Sequence variants of a nanobody against dihydroneopterin aldolase

The starting design is a nanobody (VHH) modelled against dihydroneopterin aldolase, a folate biosynthesis enzyme, from Gallionellaceae.

Target sequence: MPHVQRHEGIKLFAIIGVYEWEREAVRPLVFDVQLASERPLDLDRVEVAGRLSDWLIPCRYRLLEAQAEYLAQCMFRHWACSRVVLGIEKPGALGELARVGIRIARTR

Starting design: EVQLVESGGGLVQPGRSLTLSCAASGFLVFTLSAGWYRQAPGKQRELVAAIYRDSTKYADSVKGRFTISRDNAKNSIYLQMNSLRPEDTALYYCAARFRLSREYYWGQGTQVTVSS

Predicted complex (target, then binder):
């Protein structure tokens, strides 16, 4: 059975979007990360958040899907995981009643 | 969303020590550039110390006397202030920002008064 770990509700800042004002300033995003591996990965939340934060520094993607694909590949390169599930959410973009985000699943 | 709450200020005599604490919520402080600023009456706010990951930076006026540190489990940063002088008297603010952001999150400040 693969080992699975979850790190949910990680709040970070990143540049994301198509408009000029979006590309000039970071915005808050919420990340949910699920990692599956053949052997145990002993990753704590601070380490996962720190790596995500570092990988986000050069990001200038227009679409959340492209950003998520990039991050999934970073996870495969950095951790010995075989499957990732990644959620990215723009909190409060359309008020409390609407959420904008994506969720992808990728296998190595 | 991000809140920073300072504590530990007070009145102390010259040459004594004081530890300031800043508890963060909303974001993991490890992912932010965080630090301490101070503002004396009639002066501009100035950086005292900053920490990002394993890197630290200090104002020249406090090097060797002040030490910044971070506790990831408590999501907090600290300022150990030794050999305090009257010129260290100021309102001390905890501040944090995402790297590359111009936006700072500020605490409300904690007063440090060094006087005989």
């Amino acid at each position: 059975m693969p080992h699975v770990q979850r790190h949910e509700g990680i709040k970070l800042f990143a540049i994301i979007g198509v408009y000029e004002w979006e590309r000039e300033a970071v915005r808050p995003l919420v990340f949910d990360v699920q990692l599956a591996s053949e052997r145990p990965l002993d990753l704590d939340r601070v380490e996962v958040a720190g790596r995500l934060s570092d990988w986000l520094i050069p990001c200038r993607y227009r679409l959340l899907e492209a950003q998520a694909e990039y991050l999934a590949q970073c996870m495969f390169r950095h951790w010995a995981c075989s499957r990732v599930v990644l959620g990215i959410e723009k909190p409060g973009a359309l008020g409390e009643l609407a959420r904008v985000g994506i969720r992808i699943a990728r296998t190595r | 969303e991000v809140q920073l709450v300072e504590s530990g200020g007070g009145l102390v005599q010259p040459g004594r020590s004081l530890t300031l604490s800043c508890a963060a919520s909303g974001f993991l402080v490890f992912t932010l550039s965080a630090g301490w600023y101070r503002q004396a009456p009639g002066k501009q706010r100035e950086l005292v110390a900053a920490i990002y990951r394993d890197s630290t930076k200090y104002a020249d006026s406090v090097k060797g006397r002040f030490t910044i540190s971070r506790d990831n489990a408590k999501n907090s940063i600290y300022l150990q202030m030794n050999s305090l002088r009257p010129e260290d008297t100021a309102l001390y603010y905890c501040a944090a920002r995402f790297r590359l952001s111009r936006e700072y999150y500020w605490g409300q400040g904690t007063q440090v008064t060094v006087s005989s």

Every structure and outcome here is computed, with nothing measured at the bench. Numbering runs sequentially along each chain and follows no antibody scheme.

The nanobody straddles a helix and a neighbouring strand of the target. In CDR1, F27 lies against target strand residues K11, L12 and F13, F30 rests on helix residues V46 and G50, and T31 sits among L12, A49 and S53. In CDR2, R53 hydrogen-bonds to the backbone of target G50 and forms a salt bridge with D54. Framework N72 touches target V46, and F98 in CDR3 covers target F13 and V26. Each trial mutates the best design so far, called the parent.

1. G26D/F98T changes a CDR1 glycine that grazes target K11 and the CDR3 ring covering target F13 and V26. The variant underperforms the parent by a wide margin in silico, and no reliable complex is predicted. Losing the ring's packing or the glycine's backbone freedom could each be responsible.

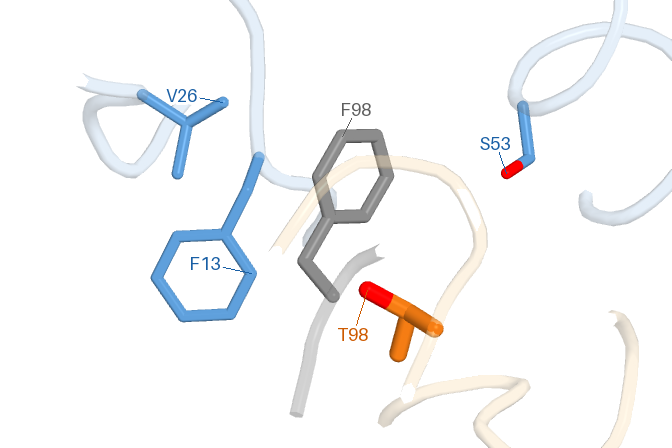
F98T near target F13, V26 and S53, with the old side chain in gray, the new one in orange and target residues in blue. The close-ups each come from a single predicted structure, whose polar contacts are dashed; the text goes by what most predictions agree on, which may be fewer bonds.

2. R99P/Y105F alters CDR3, where R99 lightly touches target I57 and Y105 brushes target F13. This pair outperforms the parent in silico and is carried forward. P99 only skims target V26 and S53, and F105 has no consistent partner, so contacts do not explain the gain. Proline may stiffen the loop usefully, but neither mutation is tested alone.

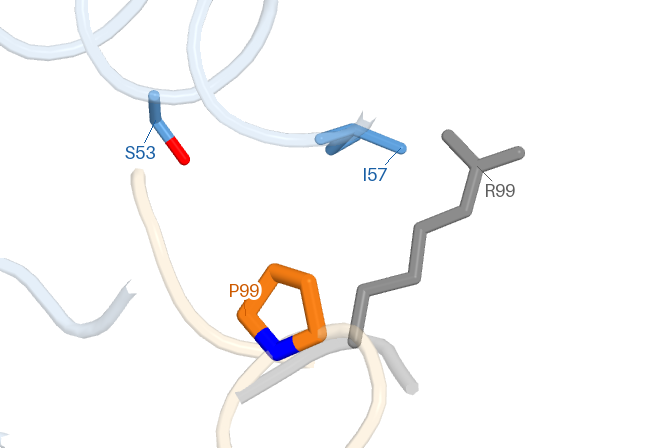
R99P beside target S53 and I57.

3. S101G removes a CDR3 side chain in marginal contact with target V26. The result is about level with the parent, which is retained. Glycine grazes the same valine, suggesting that the serine hydroxyl contributes little.

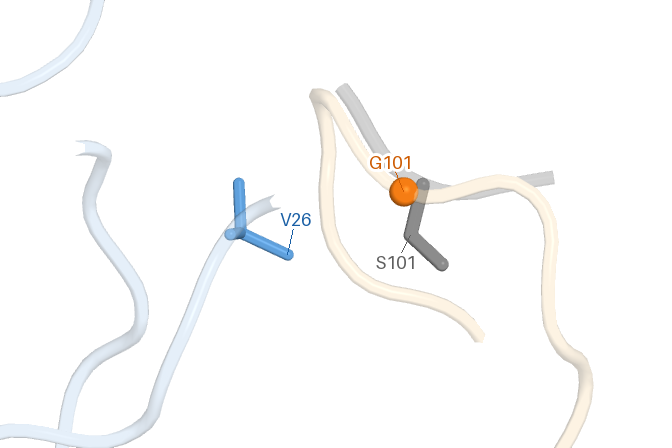
S101G next to target V26.

4. L28Y puts a tyrosine in place of the CDR1 leucine resting on target R45. In silico it heavily underperforms, leaving the nanobody without a dependable placement. Leucine can lie along the hydrocarbon part of an arginine, and a longer, rigid ring may not fit that space.

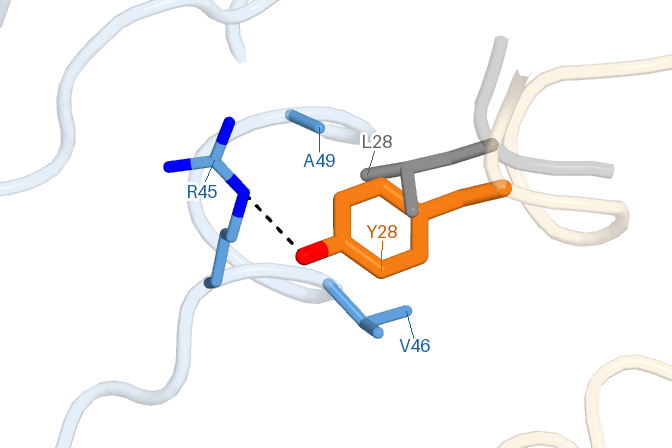
L28Y with target R45, V46 and A49.

5. L100F enlarges the CDR3 leucine that sits against target V26 and I57. It underperforms the parent in silico. Phenylalanine reaches the same residues, so the difference probably lies in shape, with leucine fitting this aliphatic patch better than a flat ring.

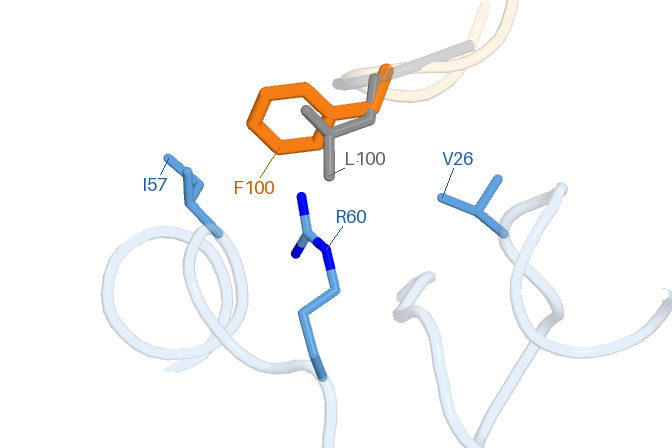
L100F among target V26, I57 and R60.

6. L28H/T31Y replaces the leucine on target R45 together with the threonine tucked among target L12, A49 and S53. The variant underperforms severely in silico and yields no convincing pose. Tyrosine could crowd the space between strand and helix, although the histidine's share cannot be separated.

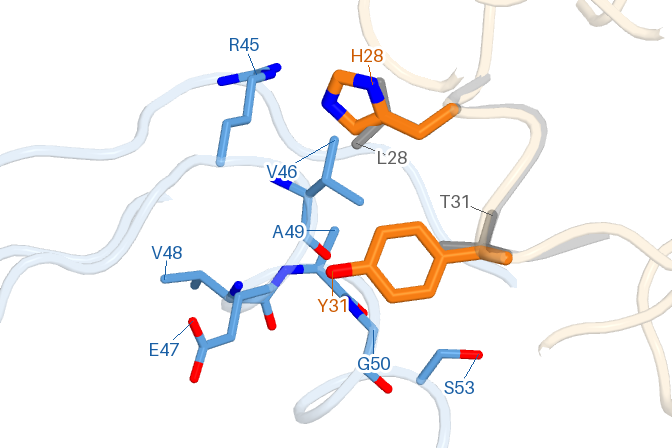
L28H/T31Y overlaid on the parent's pose, along target R45 to G50 and S53.

7. L28A/T31Y pairs the same replacement of the tucked threonine with a trimming of the leucine on target R45. Again the design falls far below the parent in silico, with no trustworthy complex. A small residue at binder position 28 brings no rescue, which casts suspicion on the shared tyrosine, though losing leucine could also hurt.

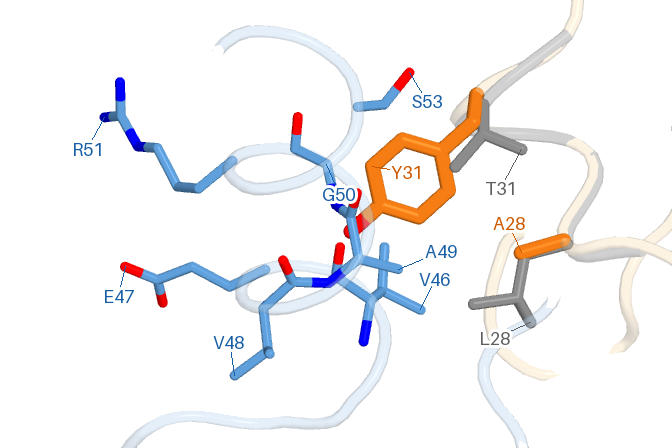
L28A/T31Y overlaid on the parent's pose, along target V46 to R51 and S53.

8. F27I exchanges a CDR1 ring, which in this parent lies on target K11 and F13, for a branched side chain. The mutant underperforms in silico. Isoleucine keeps the contact with F13 but loses K11, so it appears to cover less of the strand.

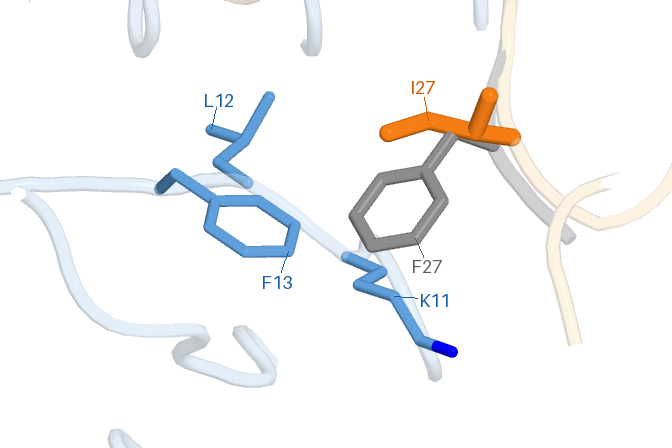
F27I against target K11, L12 and F13.

9. F27V replaces that same ring on target K11 and F13 with a still smaller residue. It roughly matches the parent in silico and is not carried forward. Valine hardly reaches K11, but binder P99 now settles against target I57, which may compensate. Strand coverage alone therefore cannot explain how isoleucine and valine rank.

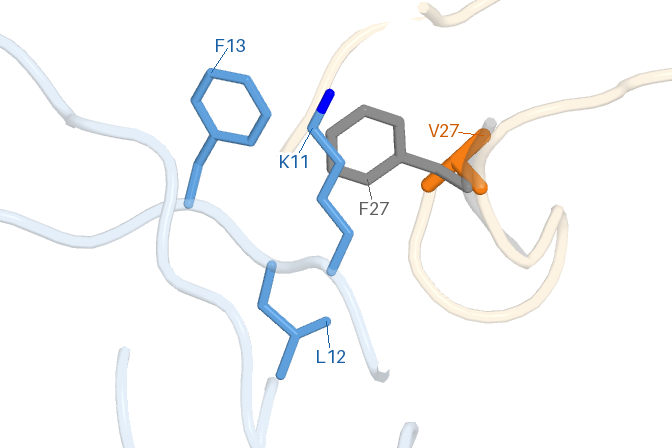
F27V against target K11, L12 and F13.

10. F30I shrinks the CDR1 residue lying on target V46 and G50. In silico it outperforms the parent and takes its place. Isoleucine keeps only V46, while Y52 in CDR2 gains hydrogen bonds to target S53 and D54 and packing against I57. Less bulk at position 30 may let the nanobody sit more comfortably along the helix.

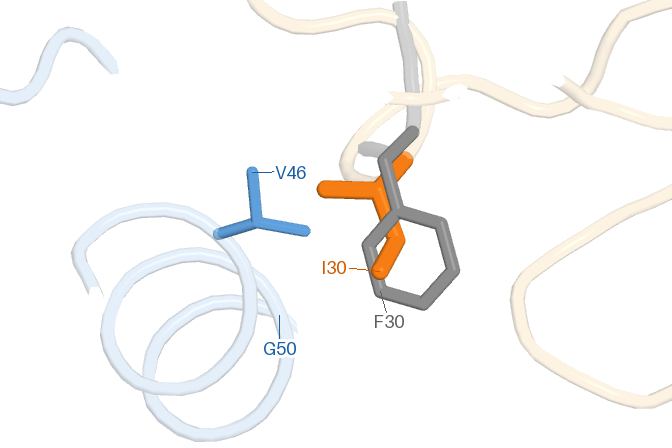
F30I beside target V46 and G50.

11. T31Y, now alone, replaces the threonine that contacts target L12, A49 and S53. It greatly underperforms the new parent in silico, and no reliable pose emerges. The tyrosine is thus damaging without any change to binder L28, probably because the gap between strand and helix is too tight for a ring.

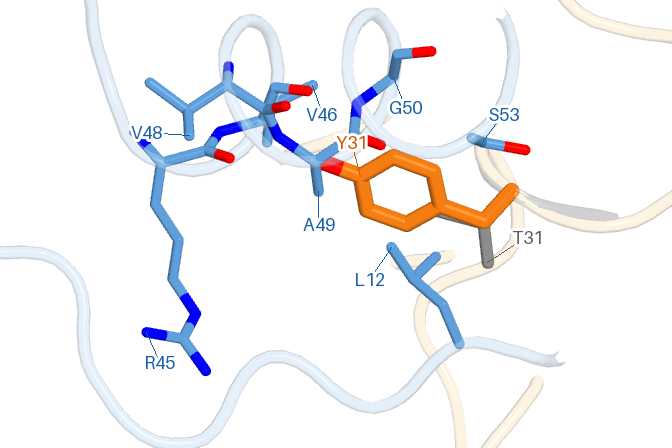
T31Y overlaid on the parent's pose, with target residues including L12, A49, G50 and S53.

12. T31D puts a short acidic side chain in the threonine's place among target L12, A49 and S53. This variant also underperforms sharply in silico, with its placement unresolved. Size seems to be only part of the requirement: aspartate lacks threonine's methyl group and would bring a charge into a largely nonpolar niche.

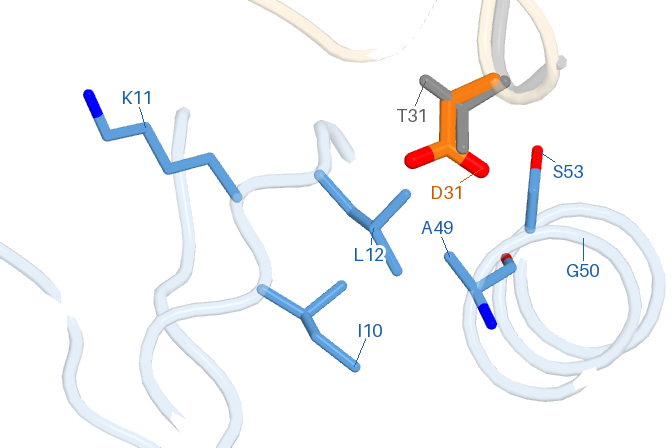
T31D overlaid on the parent's pose, with target residues including K11, L12, A49 and S53.

13. Y52K/F98Y changes the tyrosine that hydrogen-bonds to target S53 and D54 and leans on I57, along with the ring on target F13. Together the mutations underperform in silico. K52 finds no lasting partner, while Y98 stays on F13. Binder F27 gains target L12, but binder R53 loses a salt bridge to target E47, and P99 leaves target I57. The lost Y52 contacts are a plausible cause, though an effect of F98Y cannot be excluded.

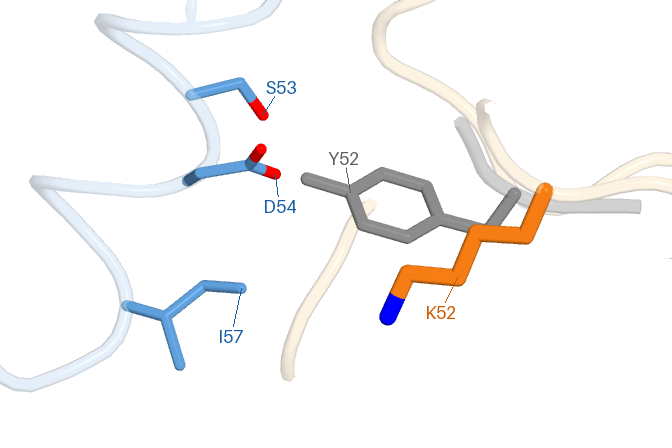
Y52K near target S53, D54 and I57.

14. R53Y replaces the CDR2 arginine, which in this parent lies over target G50 and forms salt bridges with E47 and D54, close to the like-charged target R51. The design underperforms drastically in silico and has no credible docked arrangement. Pairing with the acidic side chains, which neutral tyrosine cannot reproduce, likely outweighs any repulsion from R51.

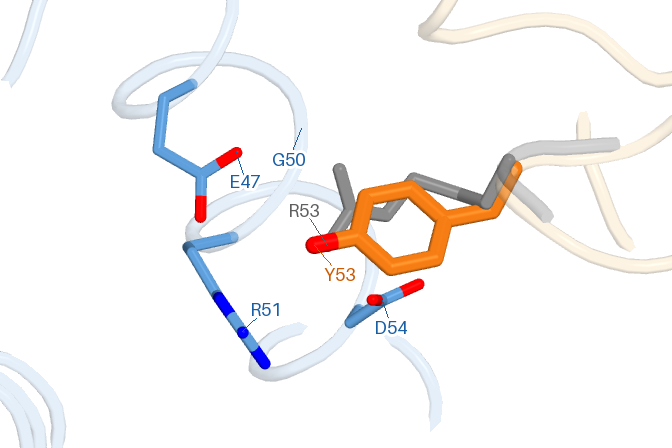
R53Y overlaid on the parent's pose, with target E47, G50, R51 and D54.

15. R53K keeps the positive charge of the arginine that spans target E47, G50 and D54. Lysine underperforms in silico, though less severely than tyrosine. It pairs with D54 and hydrogen-bonds to the G50 backbone, but misses E47, and binder Y52 loses its contacts with target S53, D54 and I57. Charge seems to do part of the job, with arginine's longer reach and broader head group supplying the rest.

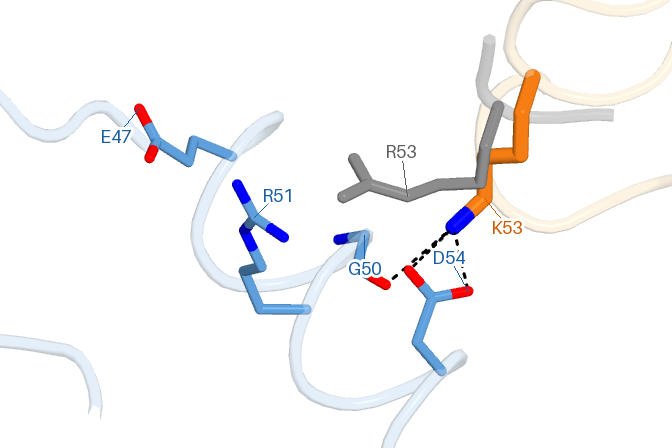
R53K with target E47, G50, R51 and D54.

16. I30E/F98W makes the residue on target V46 acidic and enlarges the ring on target F13. In silico the pair underperforms by a large margin, and the complex cannot be modelled with confidence. A carboxylate facing valine and an oversized indole are both reasonable suspects.

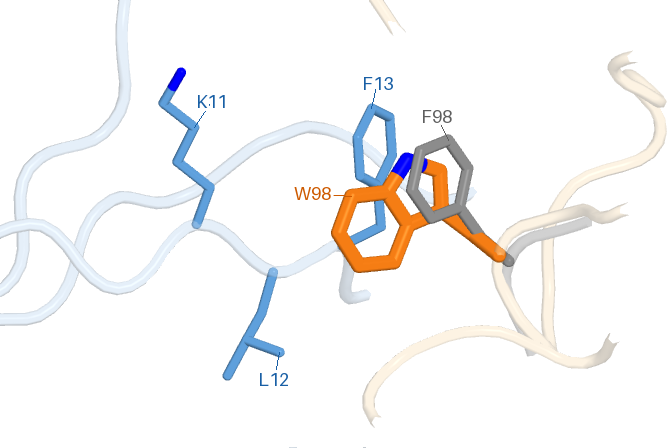
F98W overlaid on the parent's pose, with target K11, L12 and F13.

17. F98H substitutes a smaller, more polar ring for the phenylalanine on target F13. It strongly outperforms the parent in silico and is kept. H98 contacts both target F13 and V26, binder V2 and L32 close in on F13, and binder F27 reaches target L12. Binder Y52 gives up its contacts with the helix, so these are evidently dispensable here. The compact ring may allow the nanobody to gather more closely around F13.

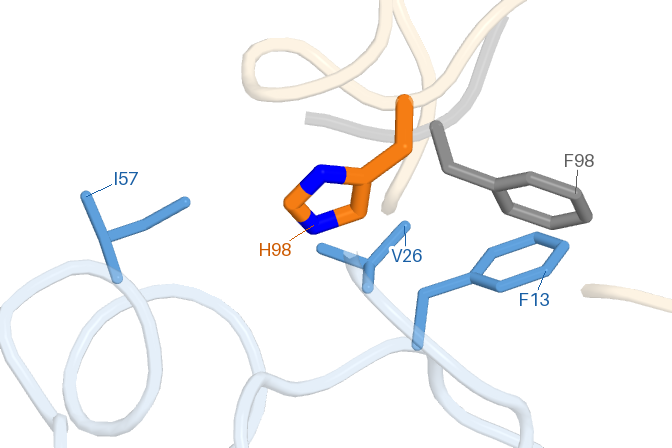
F98H with target F13, V26 and I57.

The best design overall comes from trial 17. It carries F30I/F98H/R99P/Y105F, far outperforms the starting design in silico, and has a confidently predicted interface.

Final design: EVQLVESGGGLVQPGRSLTLSCAASGFLVITLSAGWYRQAPGKQRELVAAIYRDSTKYADSVKGRFTISRDNAKNSIYLQMNSLRPEDTALYYCAARHPLSREYFWGQGTQVTVSS

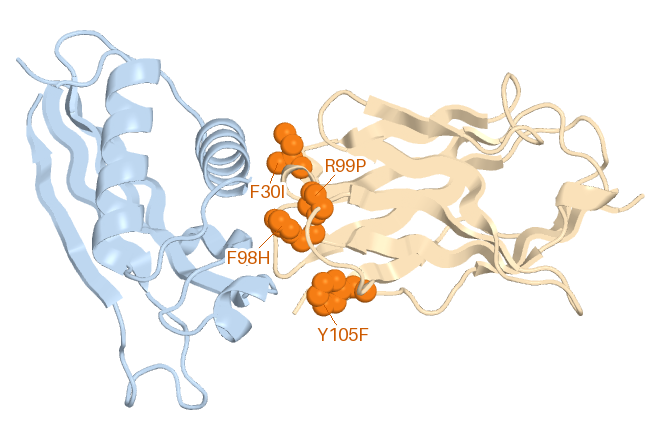
The whole final complex, with the target in pale blue, the binder in pale orange and side chains that differ from the start as orange spheres.

The predictions favor a binder that surrounds target F13 while holding on to the adjacent helix. Binder V2, F27, L32, H98 and F105 all meet F13, with histidine the best residue tried at position 98. Position 27 is less clear-cut, since valine roughly matches phenylalanine while isoleucine falls short. Along the helix, the models prefer a moderately sized hydrophobic residue at position 30 against target V46, a small uncharged threonine at 31, and arginine at 53 to engage target G50 and D54. Leucine suits position 100, against target V26 and I57.

For predicted binding, avoid a large ring or a negative charge at binder position 31, tyrosine at 28, phenylalanine at 100, and loss of the arginine at 53. G26D, L28H, L28A, I30E, Y52K, F98T, F98Y and F98W appear only in underperforming pairs, so they call for caution, but their individual effects are unknown.